Mutating a nanobody against the nucleoid-associated protein DCK95_05025

The target is DCK95_05025, a nucleoid-associated protein from Anaerolineae, and the sequence used may be just one domain of it. The site is mostly helical and rich in methionine and leucine, with polar residues and stretches of loop alongside. The binder is a nanobody. Every binding label comes from a prediction, and the structures too are computed rather than measured.

Target sequence: MARGQKGLMDSENLMGQMREMQEHLKVAQKELEKEEISADVRGGAIKITFTGAQECKSVEIDPELLKTLDAAALEGLMMDVINKGLDRVRKHTMKKLGPISGMGR

Starting nanobody: QVQLQESGGGLVQAGDSLRLSCAASGRDIIILQMGWFRQAPGKEREFVAGIIWSDGITHYADFVKGRFTISRDNVKNTVYLQMNSLKPEDTAVYYCAAIIVQPIGGRLILSLYWGQGTQVTVSS

Predicted complex (target, then binder):
Amino acid sequence: MARGQKGLMDSENLMGQMREMQEHLKVAQKELEKEEISADVRGGAIKITFTGAQECKSVEIDPELLKTLDAAALEGLMMDVINKGLDRVRKHTMKKLGPISGMGR
Amino acid sequence: QVQLQESGGGLVQAGDSLRLSCAASGRDIIILQMGWFRQAPGKEREFVAGIIWSDGITHYADFVKGRFTISRDNVKNTVYLQMNSLKPEDTAVYYCAAIIVQPIGGRLILSLYWGQGTQVTVSS
């Protein structure tokens, strides 16, 4: 008889279950903080790197590209690369967490 | 923002069946567990049934005694409670609960959410 099936979400055990889940999430969080996800535009001439926790680690811009851009063009390219990078981080995070919920199957 | 929407409550006769549903919605949610609690007037909220989202393992309060079945639909982010052989003692507001993770601002946030409740009334 598996007593481990008793009340995983019952009122007596709910907060304990949440604390256990929180501990597993701390491990996933630490892994995300160490991972690096990059995006680029213009064939790598502008590259941005985020951690899995959305901290920007670096921005690299080819100096030769800068010679050809005015501010408006650069602003557009930066918007594109930032949004591309954040979208990649989001997708990576959801993929990493999918096994926990069964949704990643 | 996460929302839980219950449905399926109503007024029935003793011995009847009802099926409750609860759909979770929100951006980038990962459901870890969902379940049902109930609260009769003048009583504390009590656990009814729960399901672990990843593997579908279920658990039930002792008073259920095989009369209720919890199940899930992973595609719809919806949990169900099939209630058979209803008794007047089952009269209560039934609340959906969910333990959900969301990545917010680069952090994984674990939260417990409650629905608004749906009334179940069983007349003798």

Numbering runs sequentially along each chain, with no antibody scheme. A script chooses the mutations, and each design is built on the running best and compared with it.

The first design combines G35S, W53F and L110R. Binder G35 and W53 only graze target M9 and S101, respectively, while L110 in CDR3 lies against target M18, M21, Q22 and L25. The predicted classification is affinity-neutral, so the start remains the running best. The pose shifts, F53 settles on target S101, and R110 keeps only target Q22, now with a hydrogen bond. Gains and losses may be cancelling.

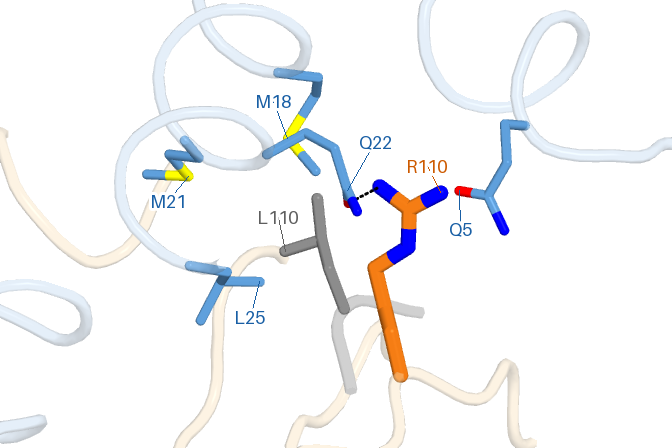
L110R, with the old side chain gray, the new one orange, and target residues including M18, M21, Q22 and L25 blue. The close-ups each come from a single predicted structure, whose polar contacts are dashed; only those that persist from model to model count as bonds in the text.

Next come D28N and I30R in CDR1. D28 forms a salt bridge with target R90, and I30 rests on target M94, L97 and S101. With this pair, the binder is expected to bind far less tightly, and both are dropped. The salt bridge disappears, while R30 touches target L97 and hydrogen-bonds to the M94 backbone. A positive charge on a greasy patch near target R90 is plausibly costly, though this design cannot separate the two mutations.

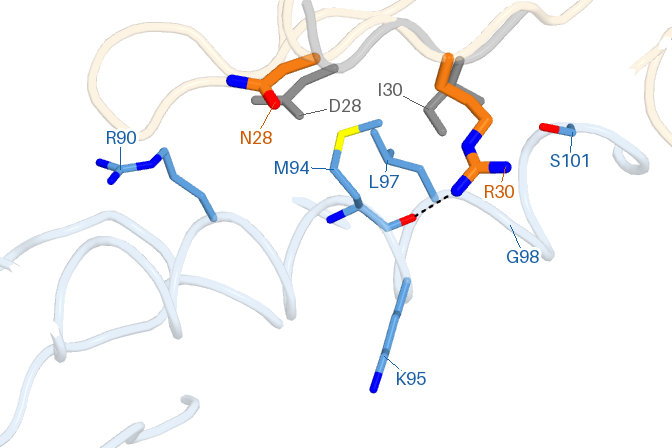
I30R and D28N beside target R90, M94, L97 and S101.

G105M changes a CDR3 glycine that only brushes target Q54. Its predicted effect on binding is favorable, and it joins the running best. The methionine hardly touches target Q54 either, but the pose moves. Binder Q33 gains a hydrogen bond to the target S101 backbone, I52 meets target S101 and G102, and L32 leaves target M21 and I100. Replacing a flexible glycine may reshape the loop, since the methionine's own contacts do not explain the gain.

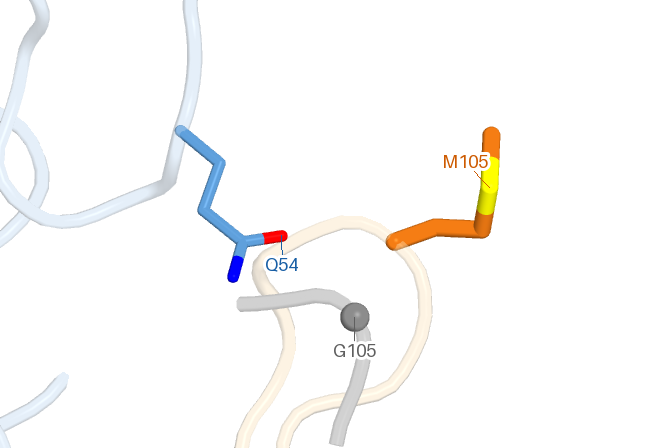
G105M beside target Q54.

G35Y puts a large ring at a CDR1 position that currently has no consistent target contact. One would expect this variant to bind about as tightly as the running best, so it is not kept. Y35 reaches target M9 and L14, but covering them apparently adds little.

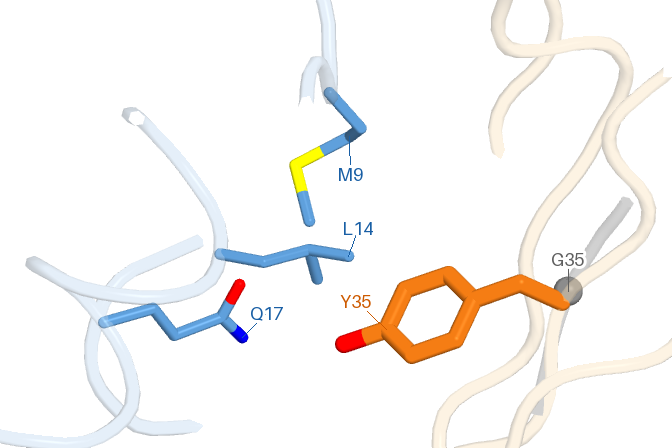
G35Y with target M9, L14 and Q17.

D28N now comes alone, removing the charge that pairs with target R90. It is predicted to be affinity-neutral and is set aside. N28 makes only glancing contact with that arginine, so the salt bridge seems dispensable. That points toward I30R as the earlier problem, although the pose has since changed.

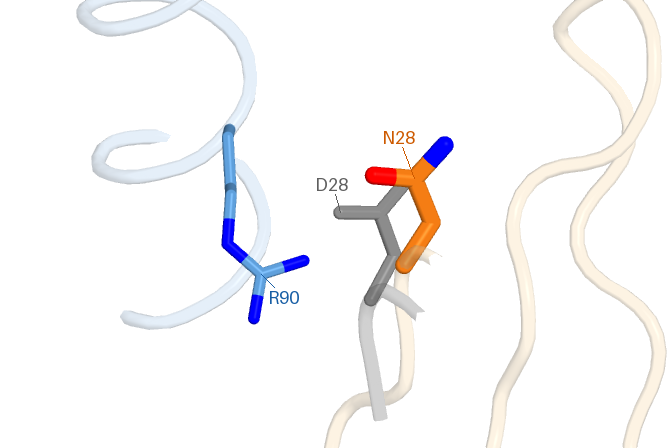
D28N beside target R90.

L110V shortens the CDR3 leucine lying on target M18, M21 and Q22. With it, the binder is expected to bind less tightly, so leucine stays. V110 touches target M21, Q22 and L25 but misses M18, and binder L112 and W114 lose target M18 and L14, respectively. Reach may matter here, which would fit the long arginine being tolerated in the first design.

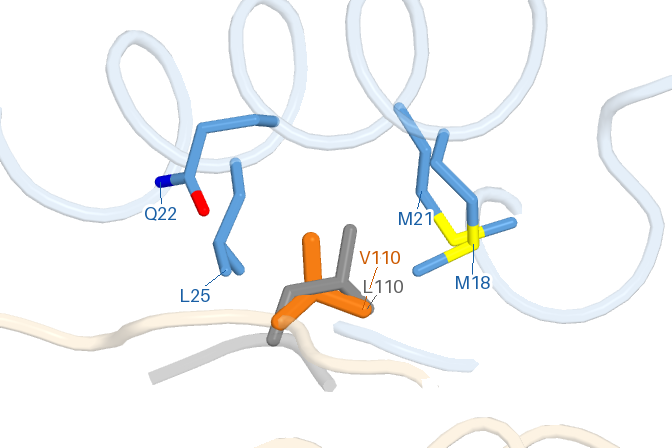
L110V with target M18, M21, Q22 and L25.

The next design pairs I30F with L108Y. I30 sits on target M94 and L97, while L108 in CDR3 contacts target L25 and L32 and hydrogen-bonds through its backbone to target Q29. The modelled effect is favorable, and both are carried forward. F30 spreads across target R90, T93, M94 and L97. Y108 keeps the leucine's contacts, adds target A53 and T93, and hydrogen-bonds to T93 and the G52 backbone. Both rings probably fill space left open by the smaller side chains, with the tyrosine hydroxyl finding polar partners, but the credit belongs to the pair.

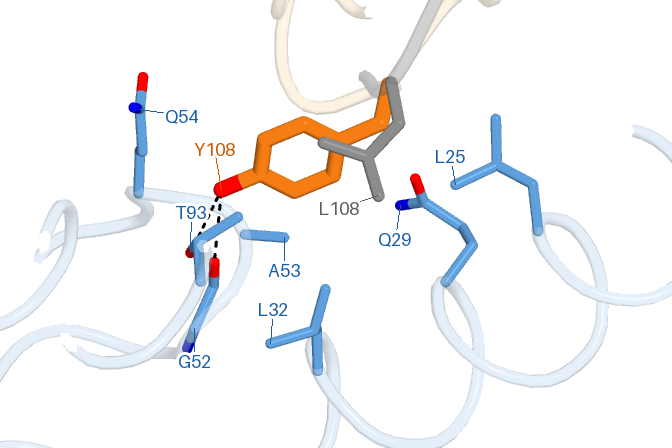
L108Y among target L25, Q29, L32, G52, A53 and T93.

G35Y is then combined with I99V and P103L in CDR3. G35 grazes target M9, I99 covers target M9, M18 and M21, and P103 rests on target Q54. One would expect this variant to bind more tightly, and it becomes the running best. Y35 takes up target M9 and L14, V99 retains target M18 and M21, and L103 stays on target Q54. Since G35Y alone was neutral, the gain may come from the other mutations or from the combination.

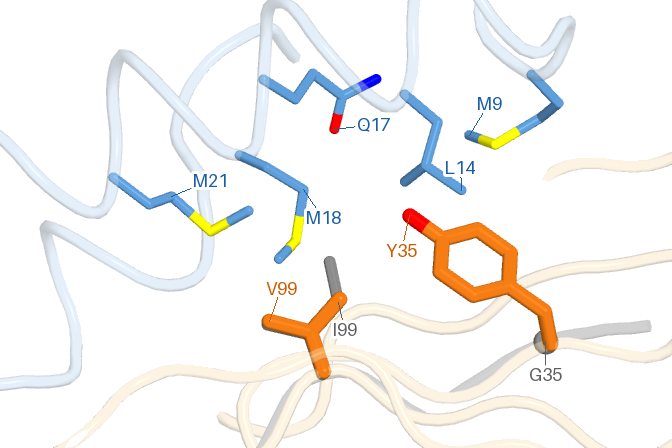
I99V and G35Y with target M9, L14, M18 and M21.

V99I restores isoleucine where valine touches target M18 and M21. The computed classification is affinity-neutral, and valine stays. I99 holds both methionines and adds target L14. Either branched hydrophobic residue seems to serve, so I99V is unlikely to explain the preceding gain.

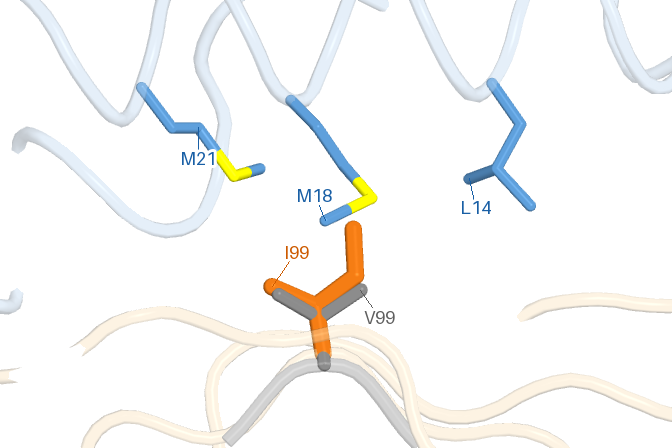
V99I with target L14, M18 and M21.

Y108T replaces the tyrosine that contacts target L25, L32 and A53 and hydrogen-bonds to G52 and T93. With threonine, the binder is expected to bind far less tightly, and the mutation is discarded. T108 keeps target L25 and the backbone bond to Q29, even adding another bond to Q29, but loses the rest. A small polar residue apparently cannot replace a ring that spans two target helices and a loop.

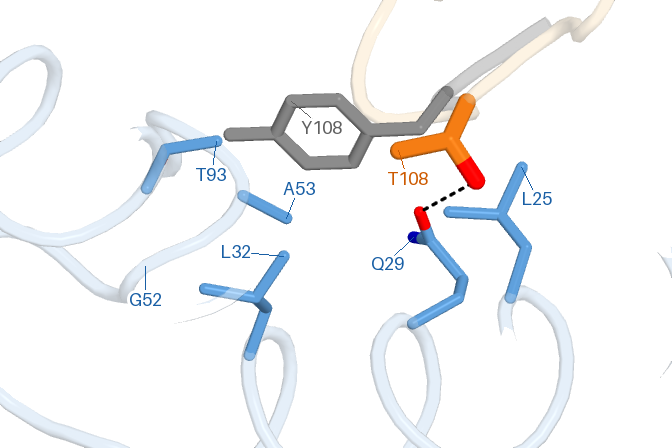
Y108T among target L25, Q29, L32, G52, A53 and T93.

F30S swaps out the ring lying across target R90, T93, M94 and L97. The predicted effect is strongly detrimental, so phenylalanine stays. S30 only skims target L97, binder I29 loses its backbone bond to target R90, and binder L32 leaves target L97. The ring likely both covers hydrophobic surface and holds its CDR1 neighbors against the helix.

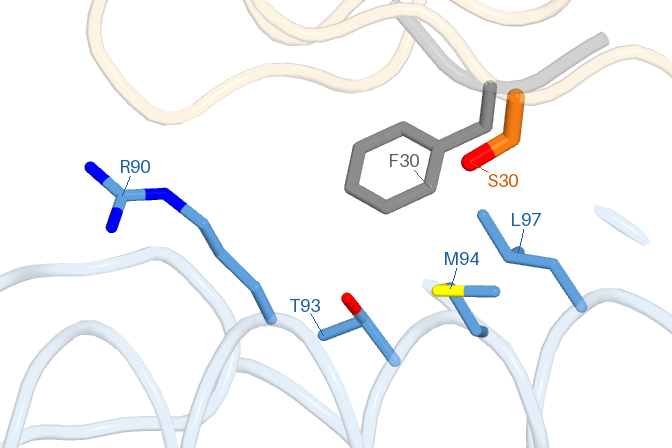
F30S with target R90, T93, M94 and L97.

Another design combines Y35L, D55E and L103P. Y35 contacts target M9 and L14, D55 in CDR2 forms a salt bridge with target R105, and L103 touches target Q54. One would expect weaker binding than with the running best, and none is kept. L35 retains only target L14, E55 has no lasting contact despite its unchanged charge, and P103 still meets target Q54. The lost salt bridge and proline's constraint on the loop are both plausible causes.

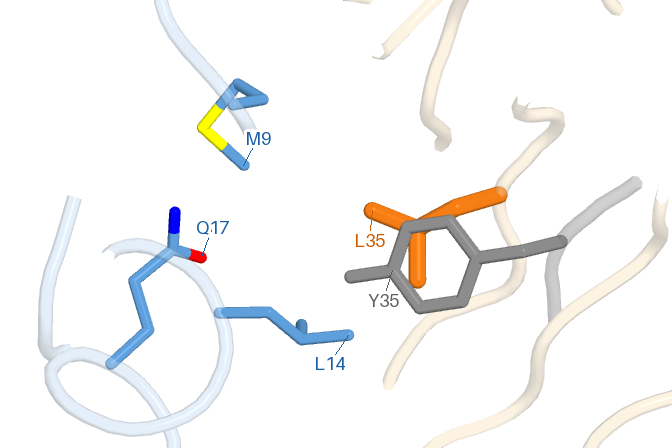
Y35L with target M9, L14 and Q17.

F30I, I52K and R107Q come together. F30 covers target R90, T93, M94 and L97, I52 in CDR2 lies on target S101 and G102, and R107 brushes target Q29 and E33. The prediction is strongly affinity-reducing, so the running best stands. I30 reaches only target M94 and L97, K52 makes just fleeting contact, and Q107 remains peripheral. Reduced packing at 30 and 52 probably accounts for the loss, in unknown shares.

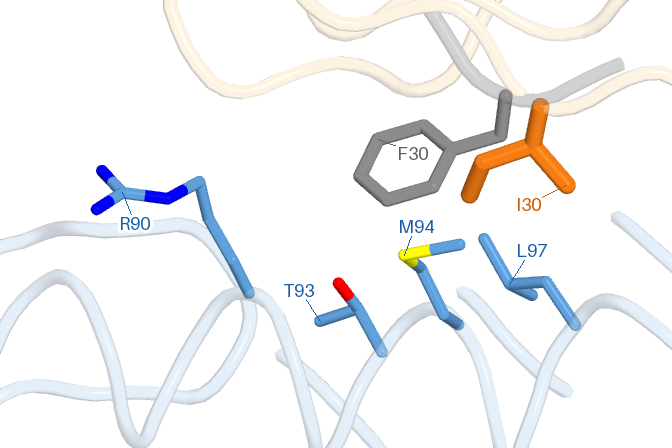
F30I with target R90, T93, M94 and L97.

D28N is tried on the present background, where D28 only grazes target Q54 and R90. With it, the binder is expected to bind about as tightly, and it is not adopted. N28 makes the same faint contacts, again suggesting that this charge matters little.

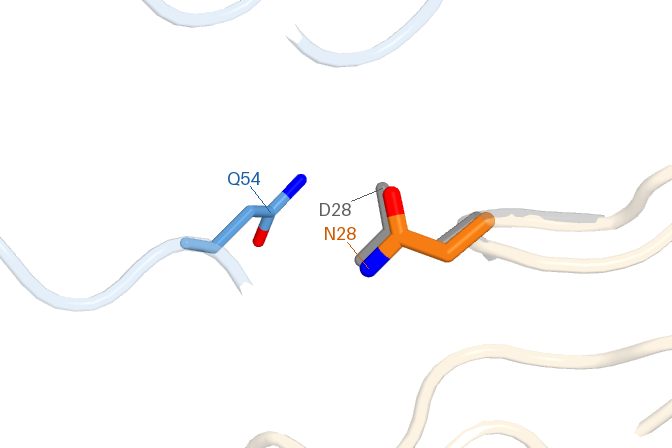
D28N beside target Q54.

Y35I puts a branched aliphatic residue where tyrosine meets target M9 and L14. Its computed effect is neutral, and tyrosine stays. I35 keeps only target M9, and binder S54 loses a hydrogen bond to target S101, at no evident cost. This tolerance makes Y35L a less likely cause of the earlier loss.

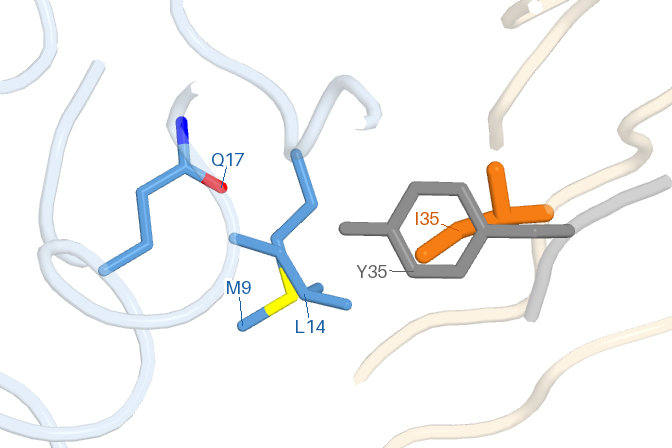
Y35I with target M9, L14 and Q17.

F30L and L110E alter two patches, with F30 on target R90, T93, M94 and L97, and L110 on target M18 and M21. One would expect this variant to bind far more weakly, and it is rejected. No reliable pose emerges, so there are no new contacts to interpret. Losing the ring while placing a charge beside methionines could be costly, but that is an inference from chemistry alone.

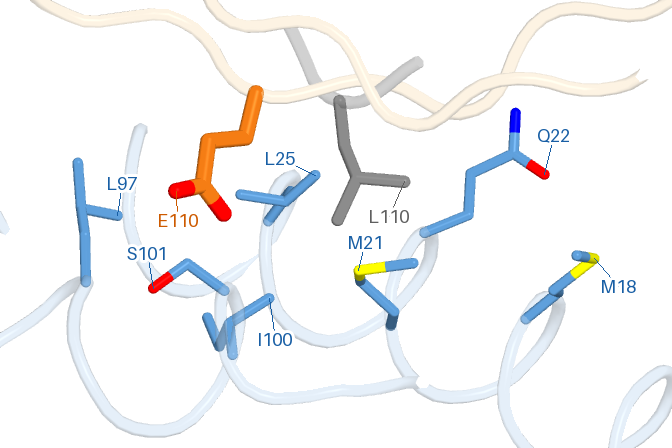
L110E with target residues including M18, M21, Q22 and L25.

Y35G removes the side chain touching target M9 and L14. It is predicted to be affinity-neutral, leaving the running best unchanged. G35 scarcely reaches target M9, but framework residue F37 now contacts it and may compensate. With the reversions at 35 and 99 each neutral, P103L is the likeliest source of their shared gain, though it is not tested alone.

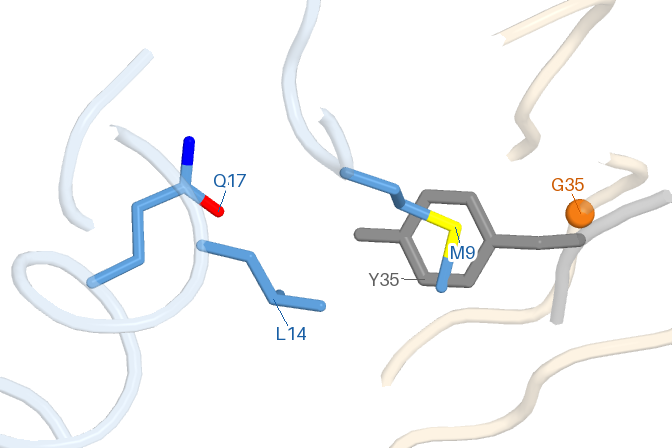
Y35G with target M9, L14 and Q17.

I57T changes a CDR2 residue resting against target R105. With it, the binder is expected to bind about as tightly, and isoleucine is retained. T57 has no persistent target contact, which suggests that this bit of packing contributes little.

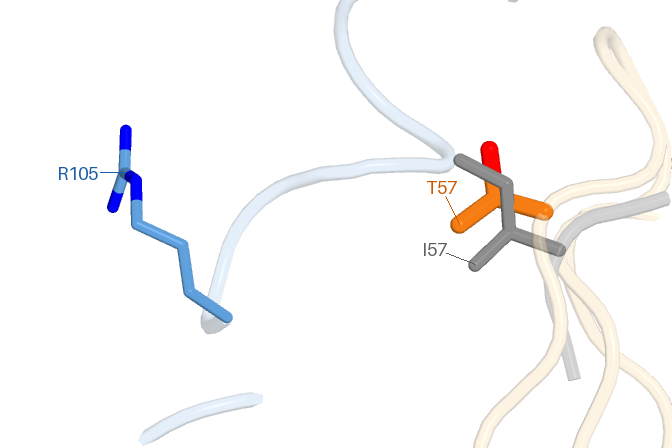
I57T beside target R105.

The overall best is the eighth design, carrying I30F, G35Y, I99V, P103L, G105M and L108Y. It is predicted to bind far better than the start, with a confidently modelled interface.

Best sequence: QVQLQESGGGLVQAGDSLRLSCAASGRDIFILQMYWFRQAPGKEREFVAGIIWSDGITHYADFVKGRFTISRDNVKNTVYLQMNSLKPEDTAVYYCAAVIVQLIMGRYILSLYWGQGTQVTVSS

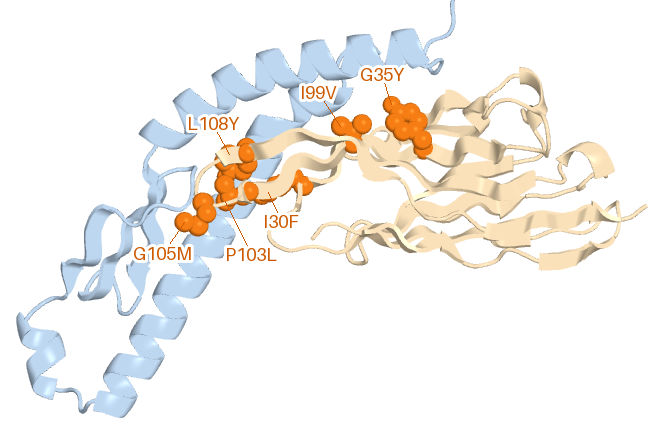
The whole final complex, with the target pale blue, the binder pale orange, and side chains that differ from the start as orange spheres.

The predictions most clearly favor two aromatic residues on the binder. Phenylalanine at 30 lies along target R90, T93, M94 and L97, and tyrosine at 108 covers target L25 and L32 while hydrogen-bonding to target G52 and T93. Around target M18 and M21, they favor leucine over valine at binder position 110 and accept valine or isoleucine at 99. Methionine is preferred to glycine at 105, and possibly leucine to proline at 103, perhaps through loop shape. Binder I52 and D55 are sensible to preserve, though they are only changed alongside other residues.

Binder positions 28, 35 and 57 tolerate the single mutations tried, so an extra contact there need not improve predicted binding. What the predictions disfavor most is a small polar residue at 30 or 108. Less certainly, they also argue against arginine at 30, lysine at 52 and glutamate at 110, each of which puts a charge where a hydrophobic side chain meets the target.